# Nanobody mutations against an Enterococcus DUF1540 protein

The target was a DUF1540 domain-containing protein from Enterococcus.

Target sequence: MAIYYFNKKTDARGNHEVHVISCTHCPEDALFIGVFSTCEEALHKASTTHTSKSFDGCRYCCKDCHNG

Starting nanobody, numbered sequentially: QVQLVESGGGLVQAGGSLRLSCAASGRTSSISVIGWFRQAPGKEREIVGAISWSRGLTYYADSVRGRVTISRDYAQNTVYLQMNSLKPEDTAVYYCAAEDEKNYASVMSPNDYSYWGQGTQVTVSS

This is the structural model for those sequences.
């Protein structure tokens, strides 16, 4: 189980990046998503909670969920 | 190597407050996450919360959410656990633990942490 956050700001493609708590690329003001076994679950939760936002996994800590 | 020393435990009345400290030494720049755990008699260690070392992002377990705050003094290599509105159920030995892998995903289990302090006893009387 890992602890997931998303960046308040969007990347160049308009996506909010999703990170784990230990990620060195996670901003200090990131917003909490929840505790999940996979980044896919975290992205799903974030997307269903924030229907007006788009999400992508961090290329480093959420590789399996990164599409950028 | 990282060394951790907890302090600040003691006896407190229900409804009271207590602040625990976790002083880190050694290769402290390699720490990625500090977790706070507790173990009540006859029970397994359970997470209380966690803080990212470099970013200060926090997590709190549901059983303590709203009653605890984790903070850090990065310059003094110390993490704090502020506990308020203490209940008899909070009676336990409290441990801090450290993981030194960056981008490491699993941080919820005691087995996810490589370095441990000796623990400090917190006793909450009614």
């Amino acid at each position: 189980m890992a602890i997931y956050y998303f960046n308040k700001k969007t990347d160049a493609r308009g996506n909010h990046e999703v990170h784990v708590i230990s990620c060195t690329h996670c901003p200090e003001d990131a917003l909490f998503i929840g505790v999940f076994s996979t980044c896919e679950e975290a992205l799903h939760k974030a997307s269903t909670t924030h229907t007006s936002k788009s999400f992508d996994g961090c290329r480093y800590c959420c590789k399996d969920c990164h599409n950028g | 190597q990282v060394q951790l020393v907890e302090s600040g435990g003691g006896l407190v009345q229900a409804g009271g407050s207590l602040r625990l400290s976790c002083a880190a030494s050694g290769r402290t720049s390699s720490i990625s996450v500090i977790g706070w755990f507790r173990q009540a008699p006859g029970k397994e260690r359970e997470i209380v919360g966690a803080i990212s070392w470099s970013r200060g992002l926090t997590y709190y377990a549901d059983s303590v959410r709203g009653r605890v705050t984790i903070s850090r003094d990065y310059a003094q290599n110390t993490v704090y656990l502020q506990m308020n509105s203490l209940k008899p159920e909070d009676t336990a030995v409290y441990y801090c633990a450290a993981e030194d892998e960056k981008n490491y995903a699993s941080v919820m289990s005691p087995n996810d942490y490589s370095y441990w302090g000796q623990g400090t006893q917190v006793t909450v009387s009614s």

All structures and outcomes below are computed predictions, and none has been checked by experiment.

## S32T

The binder was changed by S32T in CDR1, and what followed was enhanced predicted binding. Threonine kept the hydroxyl of serine and added a methyl group, but both residues only grazed target Ser22, so the contacts did not explain the gain. This design became the incumbent, the best so far and the basis for further mutation.

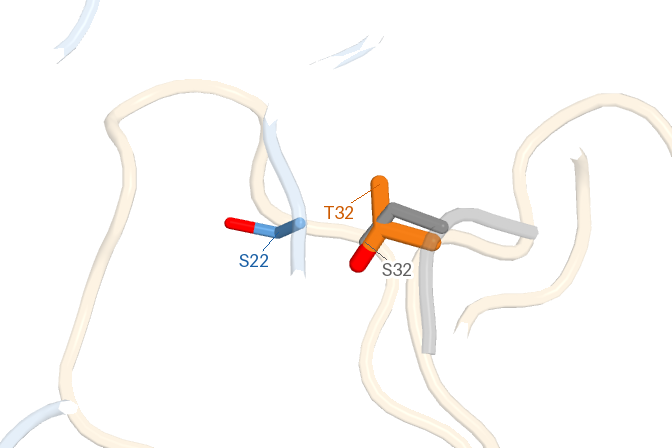
S32T beside target Ser22, with the old side chain in gray, the new one in orange and target residues in blue. Only one of the repeated predictions is pictured each time, with dashes for its possible hydrogen bonds; the text goes by what most predictions agree on, which may be fewer bonds.

## S106G

The predicted outcome of S106G, in CDR3, was a more stable complex. Ser106 had hydrogen-bonded to the backbone of target Met1, whereas glycine only brushed target Met1 and Ala2. Its backbone freedom may have helped the loop settle against the target's N-terminus, outweighing the lost bond. The mutation was carried forward.

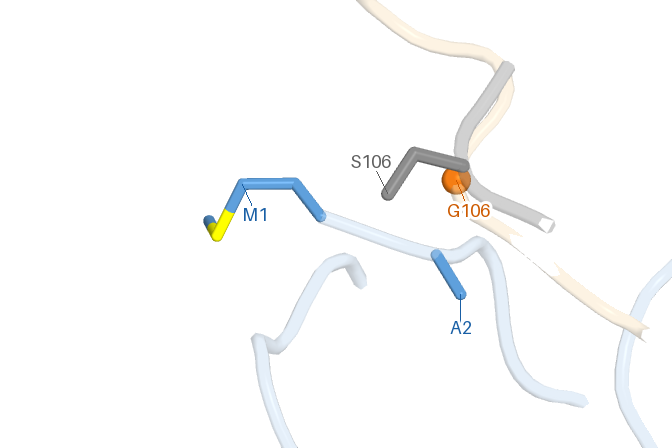
S106G with target Met1 and Ala2.

## L57R and T58S

Predicted binding after L57R and T58S, both in CDR2, was greatly reduced. Leu57 had rested against target Tyr5, Cys26 and Glu28. Arginine lay against target Tyr5, Ile21, Asp29 and Ala30 and hydrogen-bonded to the backbone of Glu28 and Ala30, while binder Arg55 lost its contact with target Glu28. Ser58 preserved the backbone hydrogen bond to target Tyr5. A long, charged side chain may have suited this partly nonpolar site poorly, although the two mutations were not separated. The incumbent was retained.

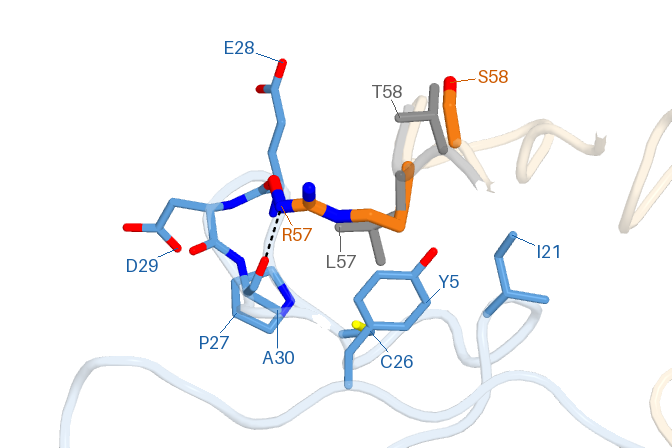
L57R and T58S with target residues including Tyr5, Ile21, Glu28 and Ala30.

## Y104N and M108T

According to the structural model, Y104N and M108T in CDR3 sharply decreased binding. Tyr104 had lain against target Val20, Cys23, Tyr60 and Cys61; asparagine instead made a backbone hydrogen bond to target Ser22. Met108 had covered target Met1, Ile3 and Val35, whereas threonine kept Ile3 and hydrogen-bonded to the Met1 backbone. Binder Arg55 gained a bond to the backbone of target Thr24, and binder Asn103 met target Cys61. The new interactions apparently could not replace the lost nonpolar surface, and the pair was discarded.

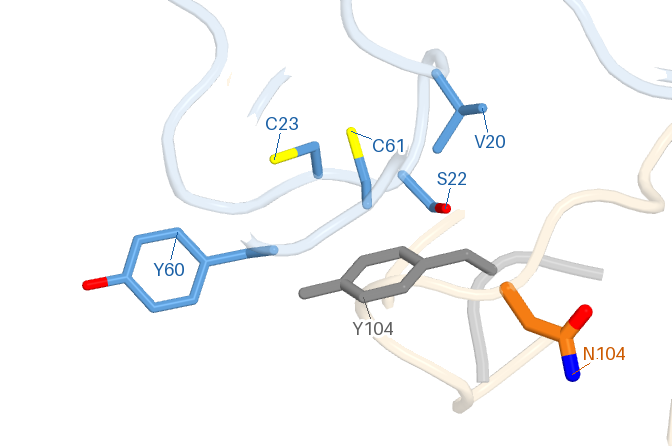
Y104N with target Val20, Ser22, Cys23, Tyr60 and Cys61.

## M108F

The binder was changed by M108F, and a severe impairment of predicted binding followed. Phenylalanine kept methionine's contacts with target Met1, Ile3 and Val35 and added Ala2, but binder Val107 lost its backbone-to-backbone hydrogen bond with target Met1. The rigid ring may have displaced the loop where flexible methionine could adapt. Met108 stayed.

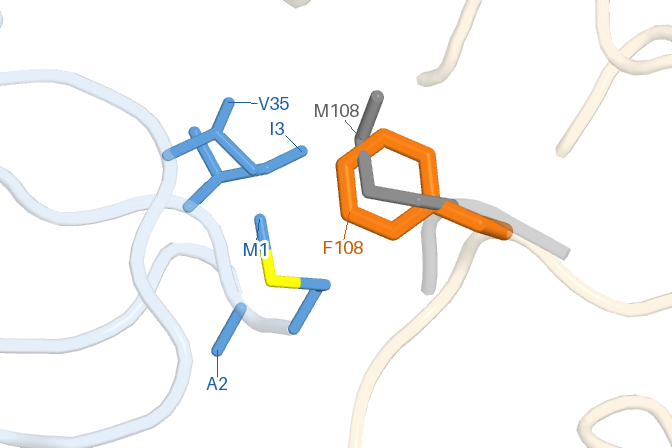
M108F with target Met1, Ala2, Ile3 and Val35.

## L57P

The computed outcome of L57P was strong destabilization of the complex. Proline still touched target Tyr5 and Cys26 but no longer reached Glu28. It is shorter than leucine and restricts the backbone, either of which could have spoiled the fit of CDR2. The incumbent stood.

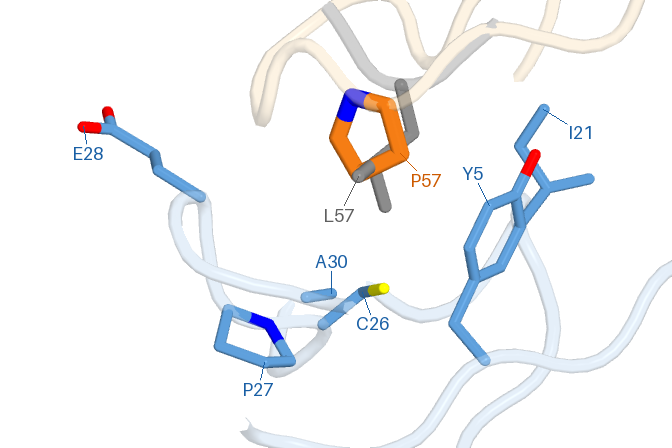
L57P with target residues including Tyr5, Cys26 and Glu28.

## R55V and V107G

Predicted binding after R55V in CDR2 and V107G in CDR3 was improved. Arg55 had touched target Thr24 and Glu28 and hydrogen-bonded to the Cys26 backbone; valine sat against target Pro27 and Glu28. Val107 had contacted target Ile3 and bonded to the Met1 backbone, whereas glycine only skimmed target Ile3 and Ile21.

The surrounding interface also shifted. Binder Thr32 closed on target Ser22, binder Val33 met target Ile21, and binder Ala105 formed a backbone hydrogen bond to target Ser22. Binder Ser52, Leu57 and Tyr104 lost contact with target Ile21, Cys26 and Val20, respectively. A compact nonpolar partner for the target's proline and a more pliable CDR3 could each have helped. Both mutations entered the incumbent.

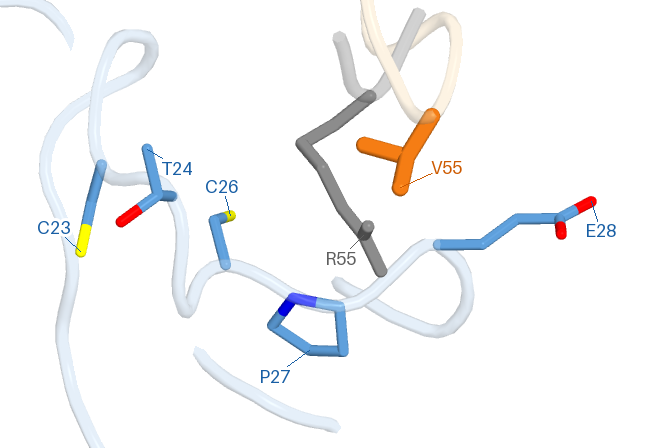
R55V with target residues including Thr24, Cys26, Pro27 and Glu28.

## T32Q and L57I

According to the model, T32Q and L57I decreased binding. Glutamine kept the contact with target Ser22 and extended to Thr24. Isoleucine added target Leu31 and Phe32 to leucine's partners, now Tyr5 and Ala30, and binder Val55 reached target Cys26. However, binder Thr58 lost its backbone hydrogen bond to target Tyr5, perhaps because branching close to the backbone at position 57 shifted the chain. Neither mutation was kept.

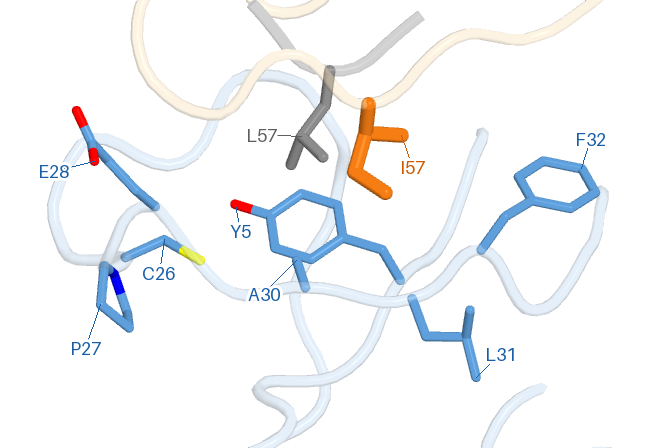
L57I with target residues including Tyr5, Ala30, Leu31 and Phe32.

## L57F and G107P

The binder was changed by L57F and G107P, and predicted binding fell steeply. Phenylalanine added target Cys26 and Glu28 to Tyr5 and Ala30, while proline lost glycine's faint contact with target Ile3 and only grazed Ile21. Binder Ser52 regained target Ile21, but binder Val55 left target Pro27, and binder Gly106 lost the backbone-to-backbone hydrogen bond it made with target Ile3 in the incumbent. Crowding in CDR2, stiffening of CDR3 or both may have been responsible. The design was set aside.

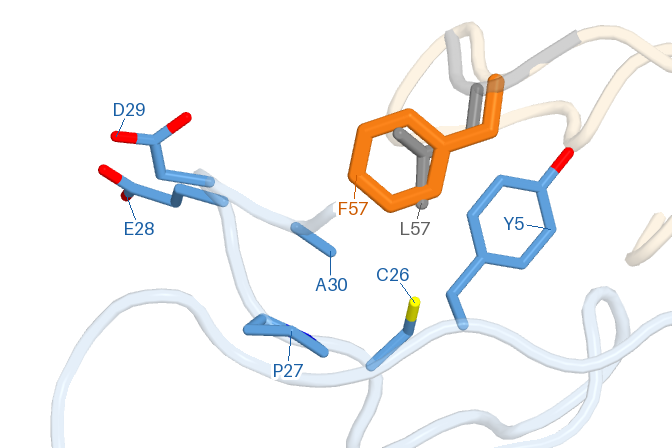
L57F with target residues including Tyr5, Cys26, Pro27, Glu28 and Ala30.

## A50I and Y104L

The predicted outcome of A50I in CDR2 and Y104L in CDR3 was a less stable complex. Isoleucine made firm contact with target Ile3, which alanine had only brushed, and binder Leu57 gained target Ile21. Leu104, however, gave up tyrosine's contacts with target Cys23, Tyr60 and Cys61 and merely grazed Ser22. Binder Gly106 also lost its bond to target Ile3, and binder Met108 its contact with target Ala2. Either the missing ring or added bulk beside target Ile3 could have caused the decline. The incumbent was unchanged.

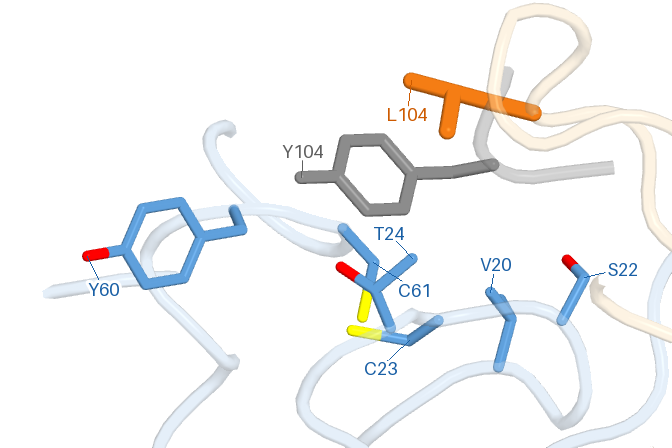
Y104L with target residues including Ser22, Cys23, Tyr60 and Cys61.

## T32D and V55G

Predicted binding after T32D and V55G was much weaker. Aspartate touched target Ser22 as threonine had, but brought a negative charge to the interface. Glycine surrendered valine's contacts with target Pro27 and Glu28 and made no stable replacement, while binder Leu57 traded target Ala30 for Cys26. Uncovering this target loop was a plausible cost, though the charge may also have contributed. Both mutations were dropped.

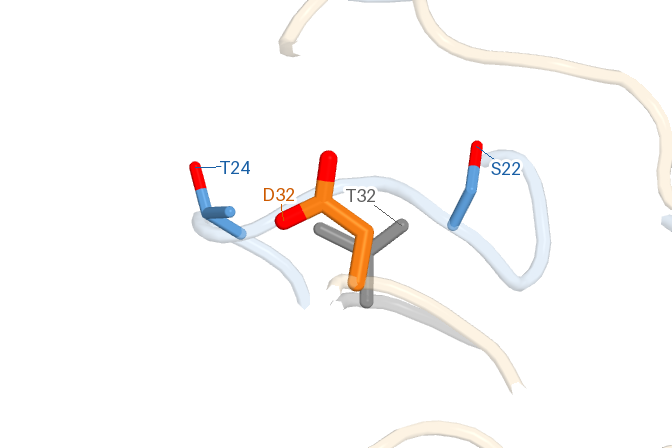
T32D with target Ser22 and Thr24.

## L57V and A105D

According to the model, L57V and A105D greatly decreased binding. Valine kept target Tyr5 and Ala30 and added Ile21, and binder Val55 gained target Cys26. Asp105 preserved alanine's backbone hydrogen bond to target Ser22. As in the isoleucine design, binder Thr58 lost its bond to target Tyr5, again suggesting that branching near the backbone fitted poorly at position 57. A penalty from the new charge could not be excluded. The incumbent remained.

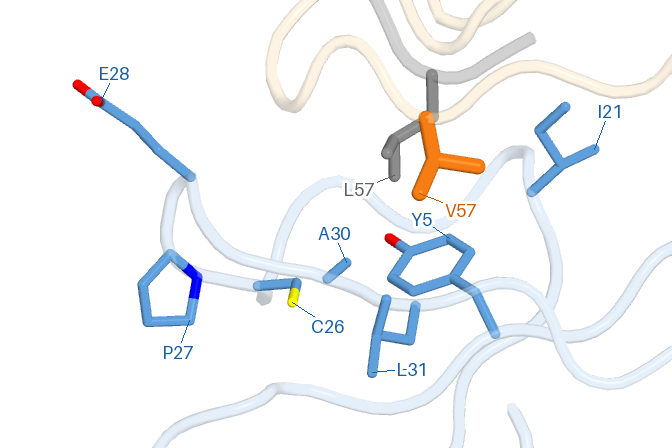
L57V with target residues including Tyr5, Ile21 and Ala30.

## D100G and G106P

The binder was changed by D100G and G106P in CDR3, with a large loss of predicted binding. Position 100 had no lasting target contact before or after. Pro106 leaned against target Ser22, and glycine's backbone bond to target Ile3 was gone. Binder Tyr104 lost target Cys23 and Tyr60 while gaining a backbone bond to Ser22, and binder Ser52 replaced Val33 against target Ile21. Proline cannot donate a backbone hydrogen bond and probably reshaped the loop, although removing Asp100 might have done so too. The pair was not adopted.

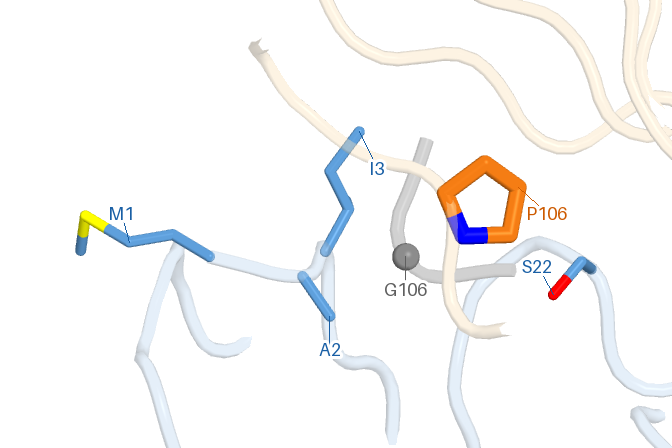
G106P with target Met1, Ala2, Ile3 and Ser22.

## L57G

The computed outcome of L57G was a far less stable complex. Leucine's contacts with target Tyr5 and Ala30 gave way to a backbone hydrogen bond to Tyr5. Binder Ser52 bonded to the backbone of target Ile21, binder Val55 moved from target Pro27 to Cys26, and binder Met108 lost target Ala2. The result suggested that the leucine side chain filled space in a way that hydrogen bonds could not replace. Leu57 was kept.

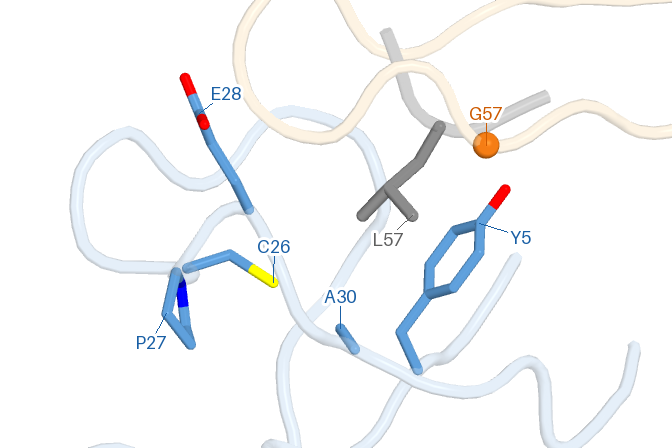
L57G with target residues including Tyr5, Cys26, Pro27 and Ala30.

## M108S

Predicted binding after M108S was reduced. Serine hydrogen-bonded to the backbone of target Met1 and still touched Ile3, but lacked methionine's reach across Met1, Ala2 and Val35. Together with the phenylalanine result, this suggested that the patch needed a side chain both nonpolar and flexible. The incumbent was retained.

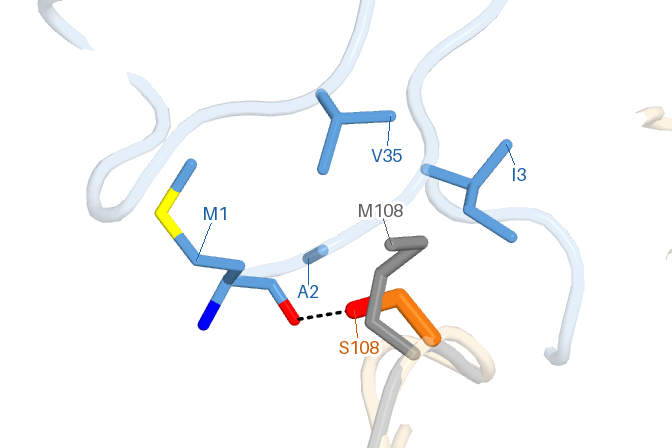
M108S with target Met1, Ala2, Ile3 and Val35.

## V33L and Y104V

According to the model, V33L in CDR1 and Y104V in CDR3 left binding essentially unaffected. Leu33 touched target Ile21 and Ser22, as valine had. Val104 exchanged target Cys23, Tyr60 and Cys61 for Ser22. Meanwhile, binder Ser52 and Leu57 gained target Ile21, and binder Glu99 hydrogen-bonded to target Ser22. A closer fit around these target residues may have offset the missing ring, so Tyr104 appeared replaceable in this combination. With no clear gain, the incumbent stayed.

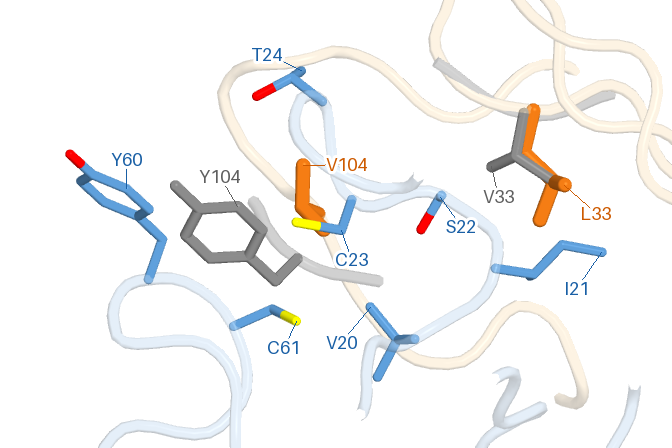
Y104V and V33L with target residues including Ile21, Ser22, Cys23, Tyr60 and Cys61.

## L57Y

The binder was changed by L57Y, and what followed was a major impairment of predicted binding. Tyrosine kept target Tyr5 and Ala30, spread over Cys26, Pro27 and Glu28, and hydrogen-bonded to the target backbone from Pro27 through Ala30. As in the phenylalanine design, binder Val55 lost target Pro27. The ring may have crowded its neighbor, and burying polar groups may have cost more than the new bonds repaid. The mutation was discarded.

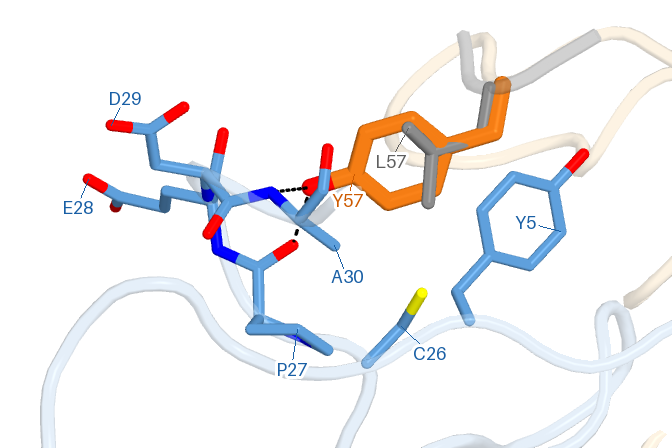
L57Y with target Tyr5 and the stretch from Cys26 to Ala30.

## The final design

The best design carried S32T, R55V, S106G and V107G. Its predicted binding was far better than that of the starting nanobody, and its interface was modelled with confidence.

Final sequence: QVQLVESGGGLVQAGGSLRLSCAASGRTSSITVIGWFRQAPGKEREIVGAISWSVGLTYYADSVRGRVTISRDYAQNTVYLQMNSLKPEDTAVYYCAAEDEKNYAGGMSPNDYSYWGQGTQVTVSS

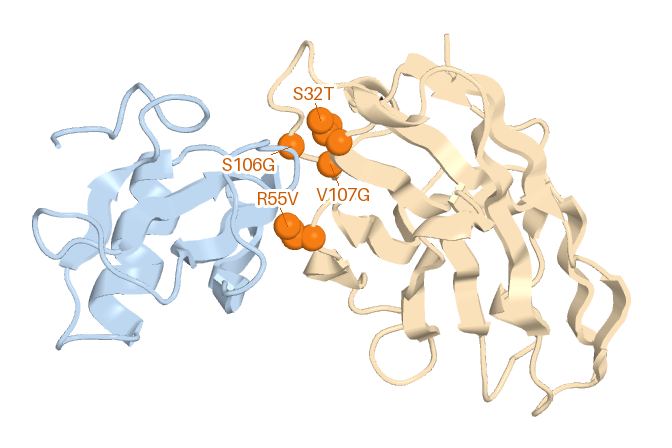
The final complex, with the target in pale blue, the binder in pale orange and side chains that differ from the start as orange spheres.

## What the predictions favored

In CDR2, the predictions favored a medium-sized nonpolar side chain at position 57, against target Tyr5 and Ala30. Every design that replaced this leucine fared worse, with proline, glycine and tyrosine each sufficient alone. Beside it, compact Val55 covered target Pro27 and Glu28, and the Thr58 backbone bonded to target Tyr5. Binder Tyr59, which was never varied, lay against target Ile3, Phe32 and Val35.

In CDR3, the predictions favored flexible, nonpolar Met108 over target Met1, Ala2, Ile3 and Val35. They also favored glycine at 106 and, in combination with Val55, at 107, with the backbones of binder Ala105 and Gly106 bonding to target Ser22 and Ile3, respectively. Binder Tyr104 covered target Cys23, Tyr60 and Cys61, although valine was tolerated there alongside Leu33. In CDR1, small, uncharged Thr32 suited target Ser22, and nonpolar Val33 met target Ile21 and Ser22.

The predictions argued against aromatic rings at binder positions 57 and 108 and against small polar residues at 108. Less certainly, because these came in paired mutations, they disfavored proline at 106 or 107, glycine at 55 and new charges at 32, 57 or 105. Extra contacts often accompanied weaker predicted binding, and the models generally favored side chains that fitted without disturbing their neighbors' contacts or the backbone hydrogen bonds.